# Side-chain substitutions in a minibinder

The target is a helix-turn-helix DNA binding domain protein.

Target sequence: MAHHPATEHLLSQFEYGHLPPHLQQVSREFGELANRLVDTLDEGPELSVALRKLLESKDCAVRQAVMDGKA

Starting binder sequence: GLSPRELIRRRLERIKAEGGVSDSQLFTAFLVLLDELAKEMSEEEFDEAFEDFARYIDPDDVDEFRAIFEQYKRRLQ

Predicted starting complex, target first:
């Protein structure tokens, strides 16, 4: 089912295929959760806020993974 | 060829031009790319690259990102 354009835009910001592998591992967790939220919750302003907050959390996690370095 | 600083600047320009990204997202892209190029850069070049990044974001937020950038630099040493 197609989602509202704003929701699709937010989901696109979780794409991680261009990242180095160790960063993909971190980002993947957030993308999977984002898709589950969209699949299970109705469209609405609280879903949008949830996705934006999750995106902020993803950015922090990715930055921490950069600081930790490659395993 | 292009210097690491120019490669980073061009990537940030492209991301900014695409639109719809927060300053935090832009900083994350900056840090990822900086880390990929780190072995080819001096500390002076790191500082210059950060100042280039800072021009794209809200001046009121620069100190927050600078603190993270400085922490990153310390981990490389």
């Amino acid at each position: 089912m197609a989602h509202h354009p704003a929701t699709e835009h937010l989901l696109s910001q979780f794409e991680y295929g261009h990242l180095p592998p160790h960063l993909q591992q971190v980002s993947r967790e957030f993308g999977e959760l984002a898709n589950r939220l969209v699949d299970t919750l109705d469209e609405g302003p609280e879903l949008s806020v949830a996705l934006r907050k999750l995106l902020e959390s993803k950015d922090c996690a990715v930055r921490q993974a950069v600081m930790d370095g490659k395993a | 060829g292009l210097s690491p600083r120019e490669l980073i600047r061009r990537r940030l320009e492209r991301i900014k031009a695409e639109g719809g990204v927060s300053d935090s997202q832009l900083f994350t892209a900056f840090l990822v790319l900086l880390d990929e190029l780190a072995k080819e850069m001096s500390e002076e070049e790191f500082d210059e690259a950060f100042e280039d990044f800072a021009r794209y974001i809200d001046p009121d937020d620069v100190d927050e990102f600078r603190a993270i950038f400085e922490q990153y630099k310390r981990r490389l040493q």

Every structure and every effect on binding described here comes from computation, not experiment.

## Round 1

With Asp35Met and Gln71His in the binder, much predicted affinity is lost. Originally, Asp35 rests against target Val66 and Gln71 grazes target Met67. The variant cannot be placed reliably, so the cause is unclear, and the starting sequence remains the working design.

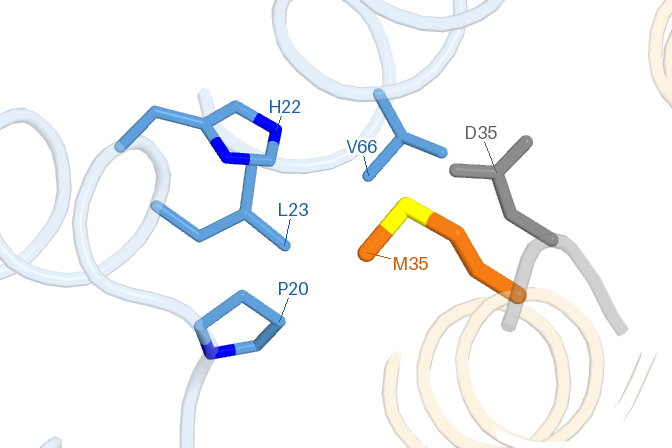
Asp35Met, with the old side chain gray, the new one orange, and target Pro20, His22, Leu23 and Val66 blue. These views use one predicted model apiece and draw its polar contacts as dashes; only those that persist from model to model count as bonds in the text.

## Round 2

Relative to the working design, Thr28Gln with Tyr72Trp greatly weakens the predicted association. Thr28 nestles among target Asp59, Val62 and Arg63, hydrogen bonding to the arginine, while Tyr72 meets target Val66. Larger side chains may not fit, though no dependable pose emerges to check.

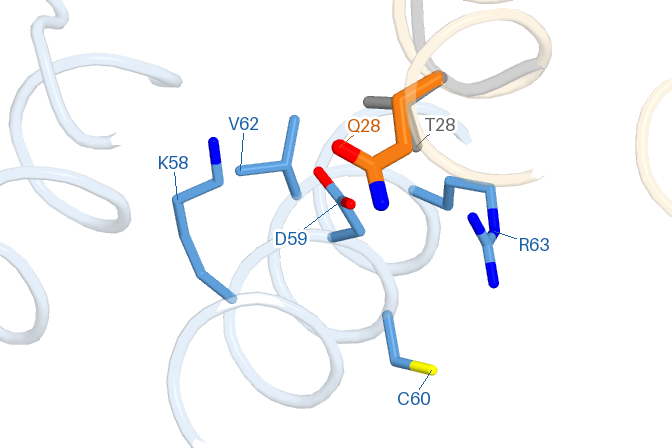
Thr28Gln, overlaid on the earlier design's pose, near target Asp59, Val62 and Arg63.

## Round 3

Glu36Gln renders the modelled binder about as sticky as before and is not kept. The neutral amide settles against target Pro20, which the glutamate only brushed, with no apparent benefit.

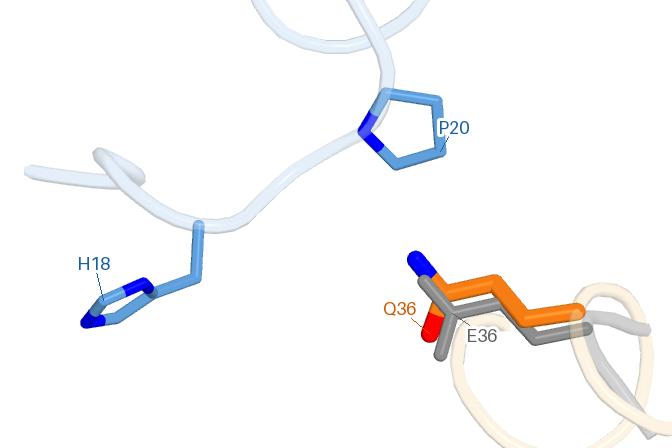
Glu36Gln beside target His18 and Pro20.

## Round 4

Ser24Phe and Arg75His together cost much predicted affinity, leaving no trustworthy pose. Phenylalanine cannot reproduce the side-chain hydrogen bond from Ser24 to target Arg63. Histidine, shorter and mostly neutral, probably struggles to replace Arg75, which bonds to the target's Met67 backbone and forms a salt bridge with its Asp68.

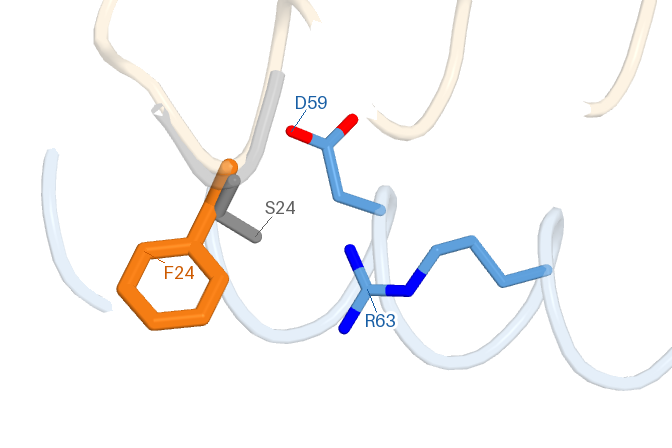
Ser24Phe beside target Asp59 and Arg63.

## Round 5

Gln25Asn leaves the predicted association essentially unaltered, so Gln25 stays. Glutamine hydrogen bonds to target Gln13 and leans on target Leu55, whereas the shorter asparagine bonds to target Asp59 through both side chain and backbone. It looks like an even trade.

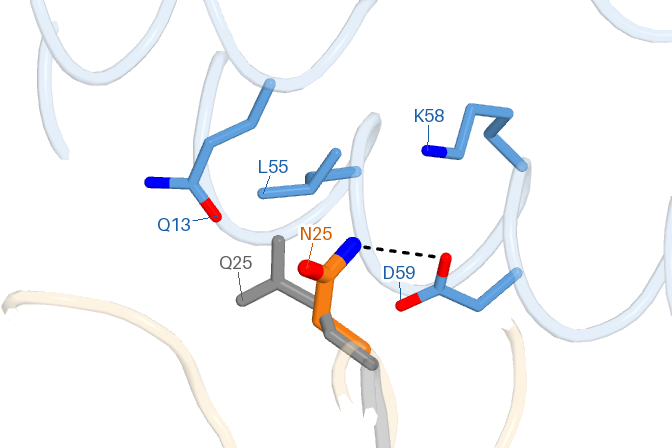
Gln25Asn with target Gln13, Leu55 and Asp59.

## Round 6

Gln25Lys makes the modelled binder neither noticeably more nor less sticky and is set aside. The lysine lies against target Gln13, and both its backbone and binder Thr28 gain hydrogen bonds to target Asp59. Repulsion from nearby target Lys58 may offset those gains.

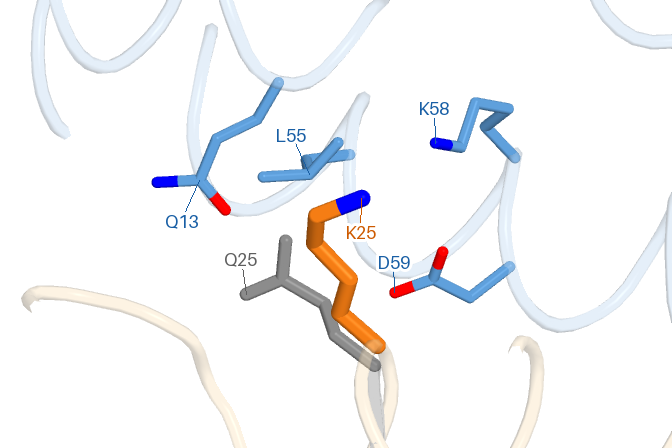
Gln25Lys with target Gln13, Lys58 and Asp59.

## Round 7

As a result of Gln25Pro and Asp35Ala, predicted affinity falls, and the binder's placement becomes uncertain. Proline may distort the binder's second helix and cannot make glutamine's bond to target Gln13, while alanine offers target Val66 less to touch. Either could be responsible.

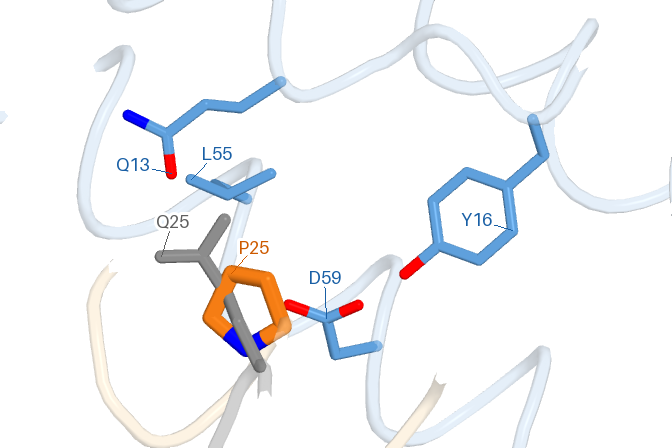
Gln25Pro with target Gln13, Tyr16, Leu55 and Asp59.

## Round 8

Gly1Ser with Ser24Asn strengthens the predicted association, and both enter the working design. Asn24 keeps serine's hydrogen bonds to target Arg63 and adds one to target Asp59. An amide both donates and accepts hydrogen bonds, which suits this oppositely charged pair. Binder residue 1 makes no lasting target contact either way, so Asn24 is the likelier contributor, though it is not tested alone.

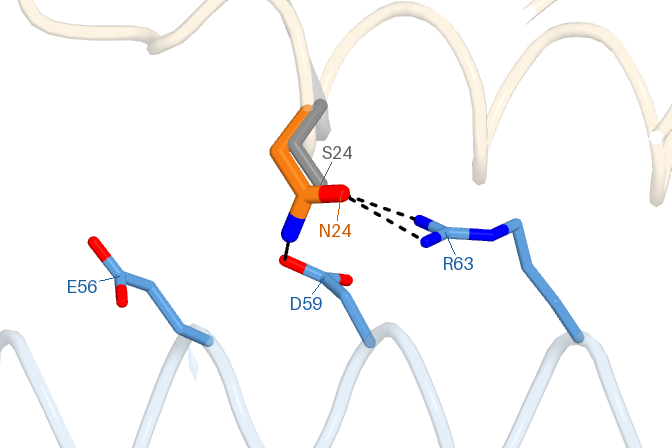
Ser24Asn with target Glu56, Asp59 and Arg63.

## Round 9

Gln25Thr renders the modelled binder stickier and is carried forward. Threonine exchanges contacts with target Gln13 and Leu55 for a hydrogen bond to target Asp59. Elsewhere, the backbone of binder Gly19 gains a bond to target His9, and binder Ile68 eases off target Met67.

Asparagine also reached Asp59 in round 5, without benefit, so that bond alone is an incomplete explanation. Threonine's compact shape or its new neighbour Asn24 may matter.

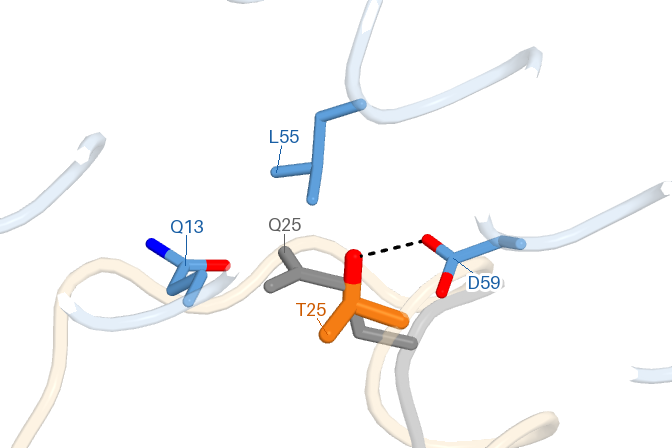
Gln25Thr with target Gln13, Leu55 and Asp59.

## Round 10

With Thr25Arg and Phe27Gln, predicted affinity is lost. Arg25 bonds to target Gln13, and Gln27 lies against target Arg63 as the ring did. Binder Ser22 and Asn24 gain bonds to target Glu56, but binder positions 24, 25 and 28 all lose theirs to target Asp59, apparently a poor exchange.

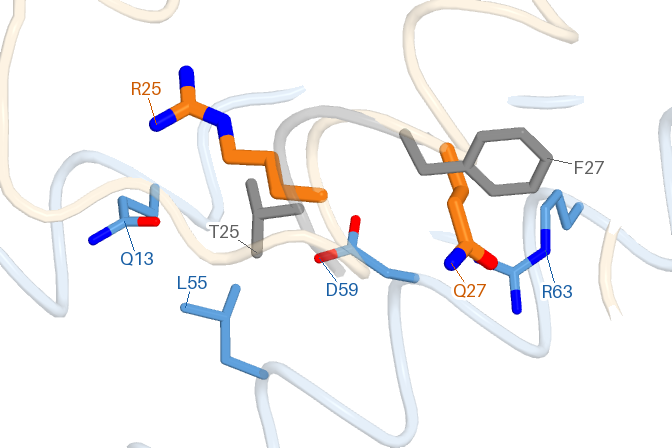
Thr25Arg and Phe27Gln with target Gln13, Asp59 and Arg63.

## Round 11

Relative to the working design, Thr25Lys with Ile68Val sharply weakens the predicted association. Lysine gives up threonine's bond to target Asp59 and brings positive charge near target Lys58, while Val68 makes closer contact with target Met67. Lysine was tolerated in place of glutamine earlier, so repulsion alone may not explain the drop.

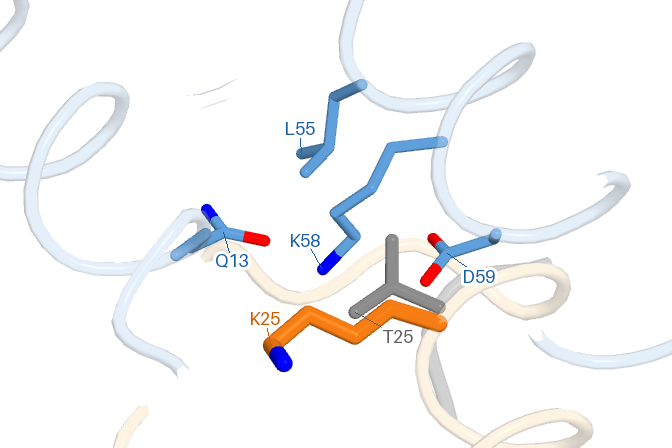
Thr25Lys with target Gln13, Lys58 and Asp59.

## Round 12

Glu36Arg and Tyr72Gln leave the modelled binder less sticky. In the working design, Glu36 now rests on target Pro20 and Tyr72 on target Val66, but their replacements only skim the surface. Binder Leu31 and Val32 also lose hold of target Val66 and Leu23, respectively, suggesting looser hydrophobic packing.

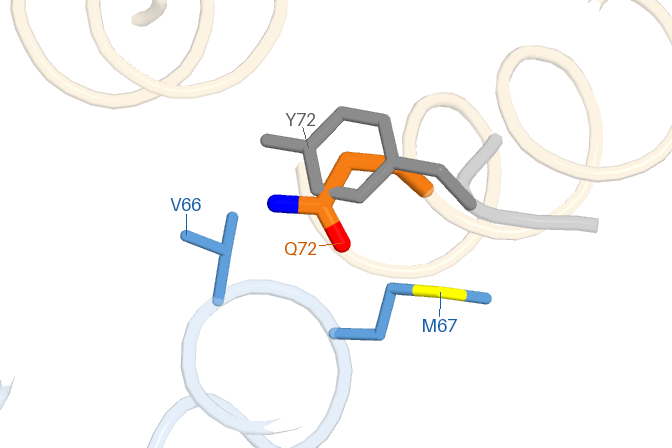
Tyr72Gln beside target Val66 and Met67.

## Round 13

As a result of Tyr72Ile and Arg75Val, predicted affinity drops steeply. Position 72 shifts from target Val66 to Met67, and binder Leu31 also leaves Val66. Val75 touches target Lys70 but cannot make arginine's hydrogen bond to the Met67 backbone. Being hydrophobic seems insufficient for this pair of positions.

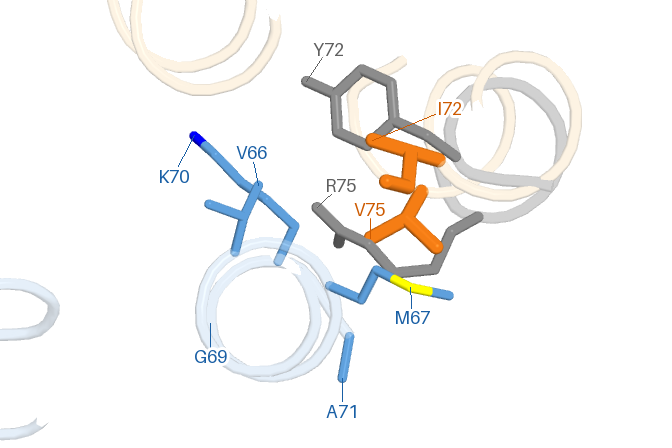
Tyr72Ile and Arg75Val with target Val66, Met67 and Lys70.

## Round 14

Gln71Phe does not appreciably alter the predicted association and is not adopted. Gln71 already lies against target Met67 in the working design, and the aromatic ring simply takes over that contact.

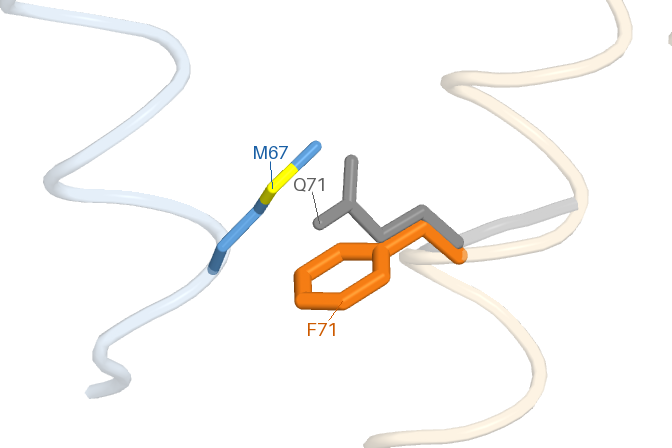
Gln71Phe beside target Met67.

## Round 15

Val32Glu renders the modelled binder less sticky. Valine sits against target Leu23, whereas glutamate lies against target Leu19 and Val62, and binder Glu36 slips off target Pro20. The likely cost is putting a charge among hydrophobic side chains that cannot replace the water it sheds.

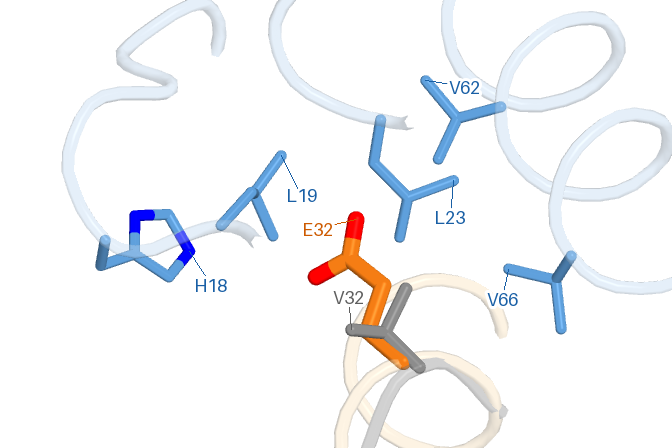
Val32Glu among target Leu19, Leu23 and Val62.

## Round 16

Tyr72Glu and Arg75Met together cost predicted affinity. Glu72 hardly reaches target Val66, and binder Leu31 again loses its contact there. Met75 preserves packing against target Met67 but not the bond to its backbone. New packing by binder Val32 and Ile68 apparently fails to compensate.

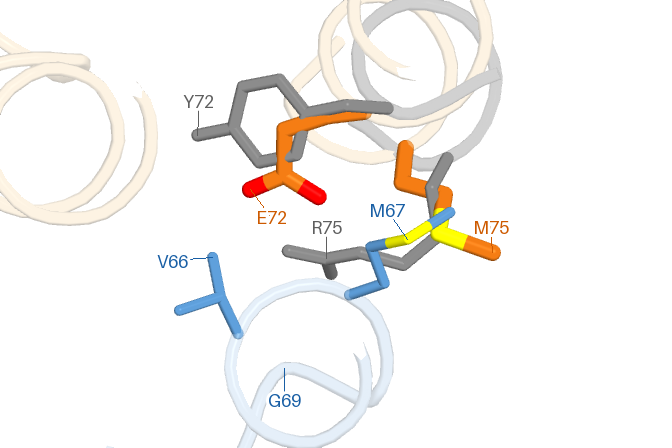
Tyr72Glu and Arg75Met with target Val66, Met67 and Gly69.

## Round 17

Val21Leu with Thr28Val greatly weakens the predicted association, and no reliable pose results. Val21, in a loop, only grazes target His9 and Gln13. At position 28, valine matches threonine's shape but lacks the hydroxyl for bonding to target Asp59 and Arg63. That loss is a plausible cause, though it is not isolated.

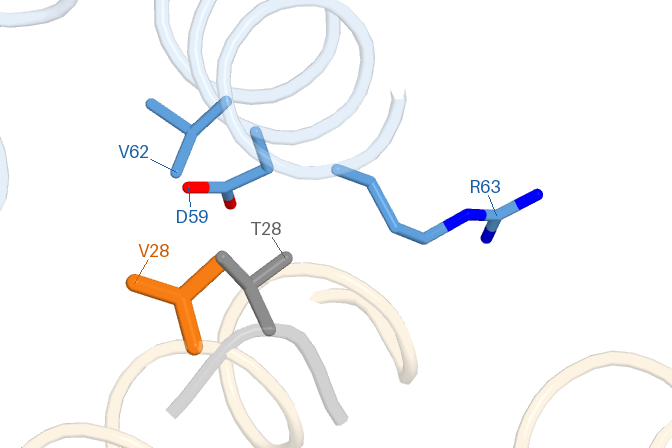
Thr28Val with target Asp59, Val62 and Arg63.

## Round 18

Val21Glu and Gln71Asn make the modelled binder less sticky. Glu21 presses against target Gln13, while binder Gly20 loses its backbone bond to that residue. The shorter Asn71 scarcely reaches target Met67. Either loss could contribute.

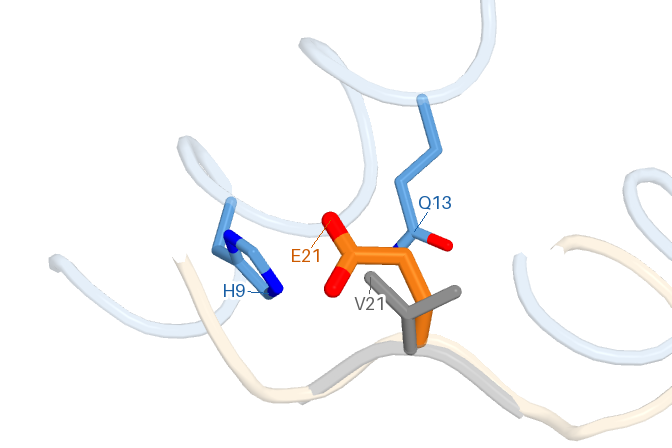
Val21Glu beside target His9 and Gln13.

## Round 19

As a result of Leu31Glu and Arg75Glu, much predicted affinity is lost. Glu31 keeps leucine's contact with target Arg63 but abandons target Val66. Glu75 loses arginine's bond and most of its contact with target Met67, and binder Asn24 stops bonding to target Asp59. Carboxylates seem ill suited to hydrophobic side chains and a backbone carbonyl.

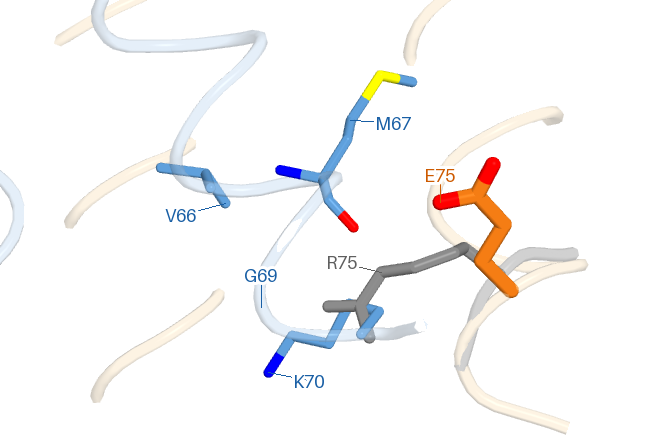
Arg75Glu with target Val66, Met67 and Lys70.

## What this target wants

The best design carries Gly1Ser, Ser24Asn and Gln25Thr, and is predicted to bind far better than the starting one.

Final sequence: SLSPRELIRRRLERIKAEGGVSDNTLFTAFLVLLDELAKEMSEEEFDEAFEDFARYIDPDDVDEFRAIFEQYKRRLQ

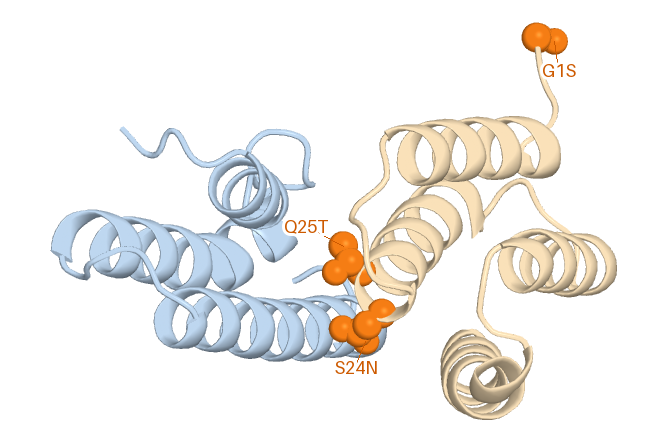
The final complex, with the target pale blue, the binder pale orange, and side chains that differ from the start as orange spheres.

The predictions favor compact polar side chains facing target Asp59 and Arg63, supplied by Asn24, Thr25 and Thr28 on the binder's second helix. Just before them, the backbone of binder Gly19 and Gly20 bonds to target His9, with Gly20 also reaching target Gln13.

Further along, they favor hydrophobic packing, with binder Phe27 against target Arg63, binder Val32 against target Leu23, and binder Leu31 and Tyr72 against target Val66. Binder position 75 appears to suit a long hydrogen bond donor such as arginine, which reaches the target's Met67 backbone. Apart from Val32, these preferences rest on paired substitutions. Binder positions 36 and 71 accept glutamine and phenylalanine, respectively, without predicted gain.

The predictions disfavor negative charge at binder position 32. More tentatively, they argue against glutamate at 31, a bulky ring at 24, swapping Thr25 for a long basic residue, and replacing Thr28, Tyr72 or Arg75.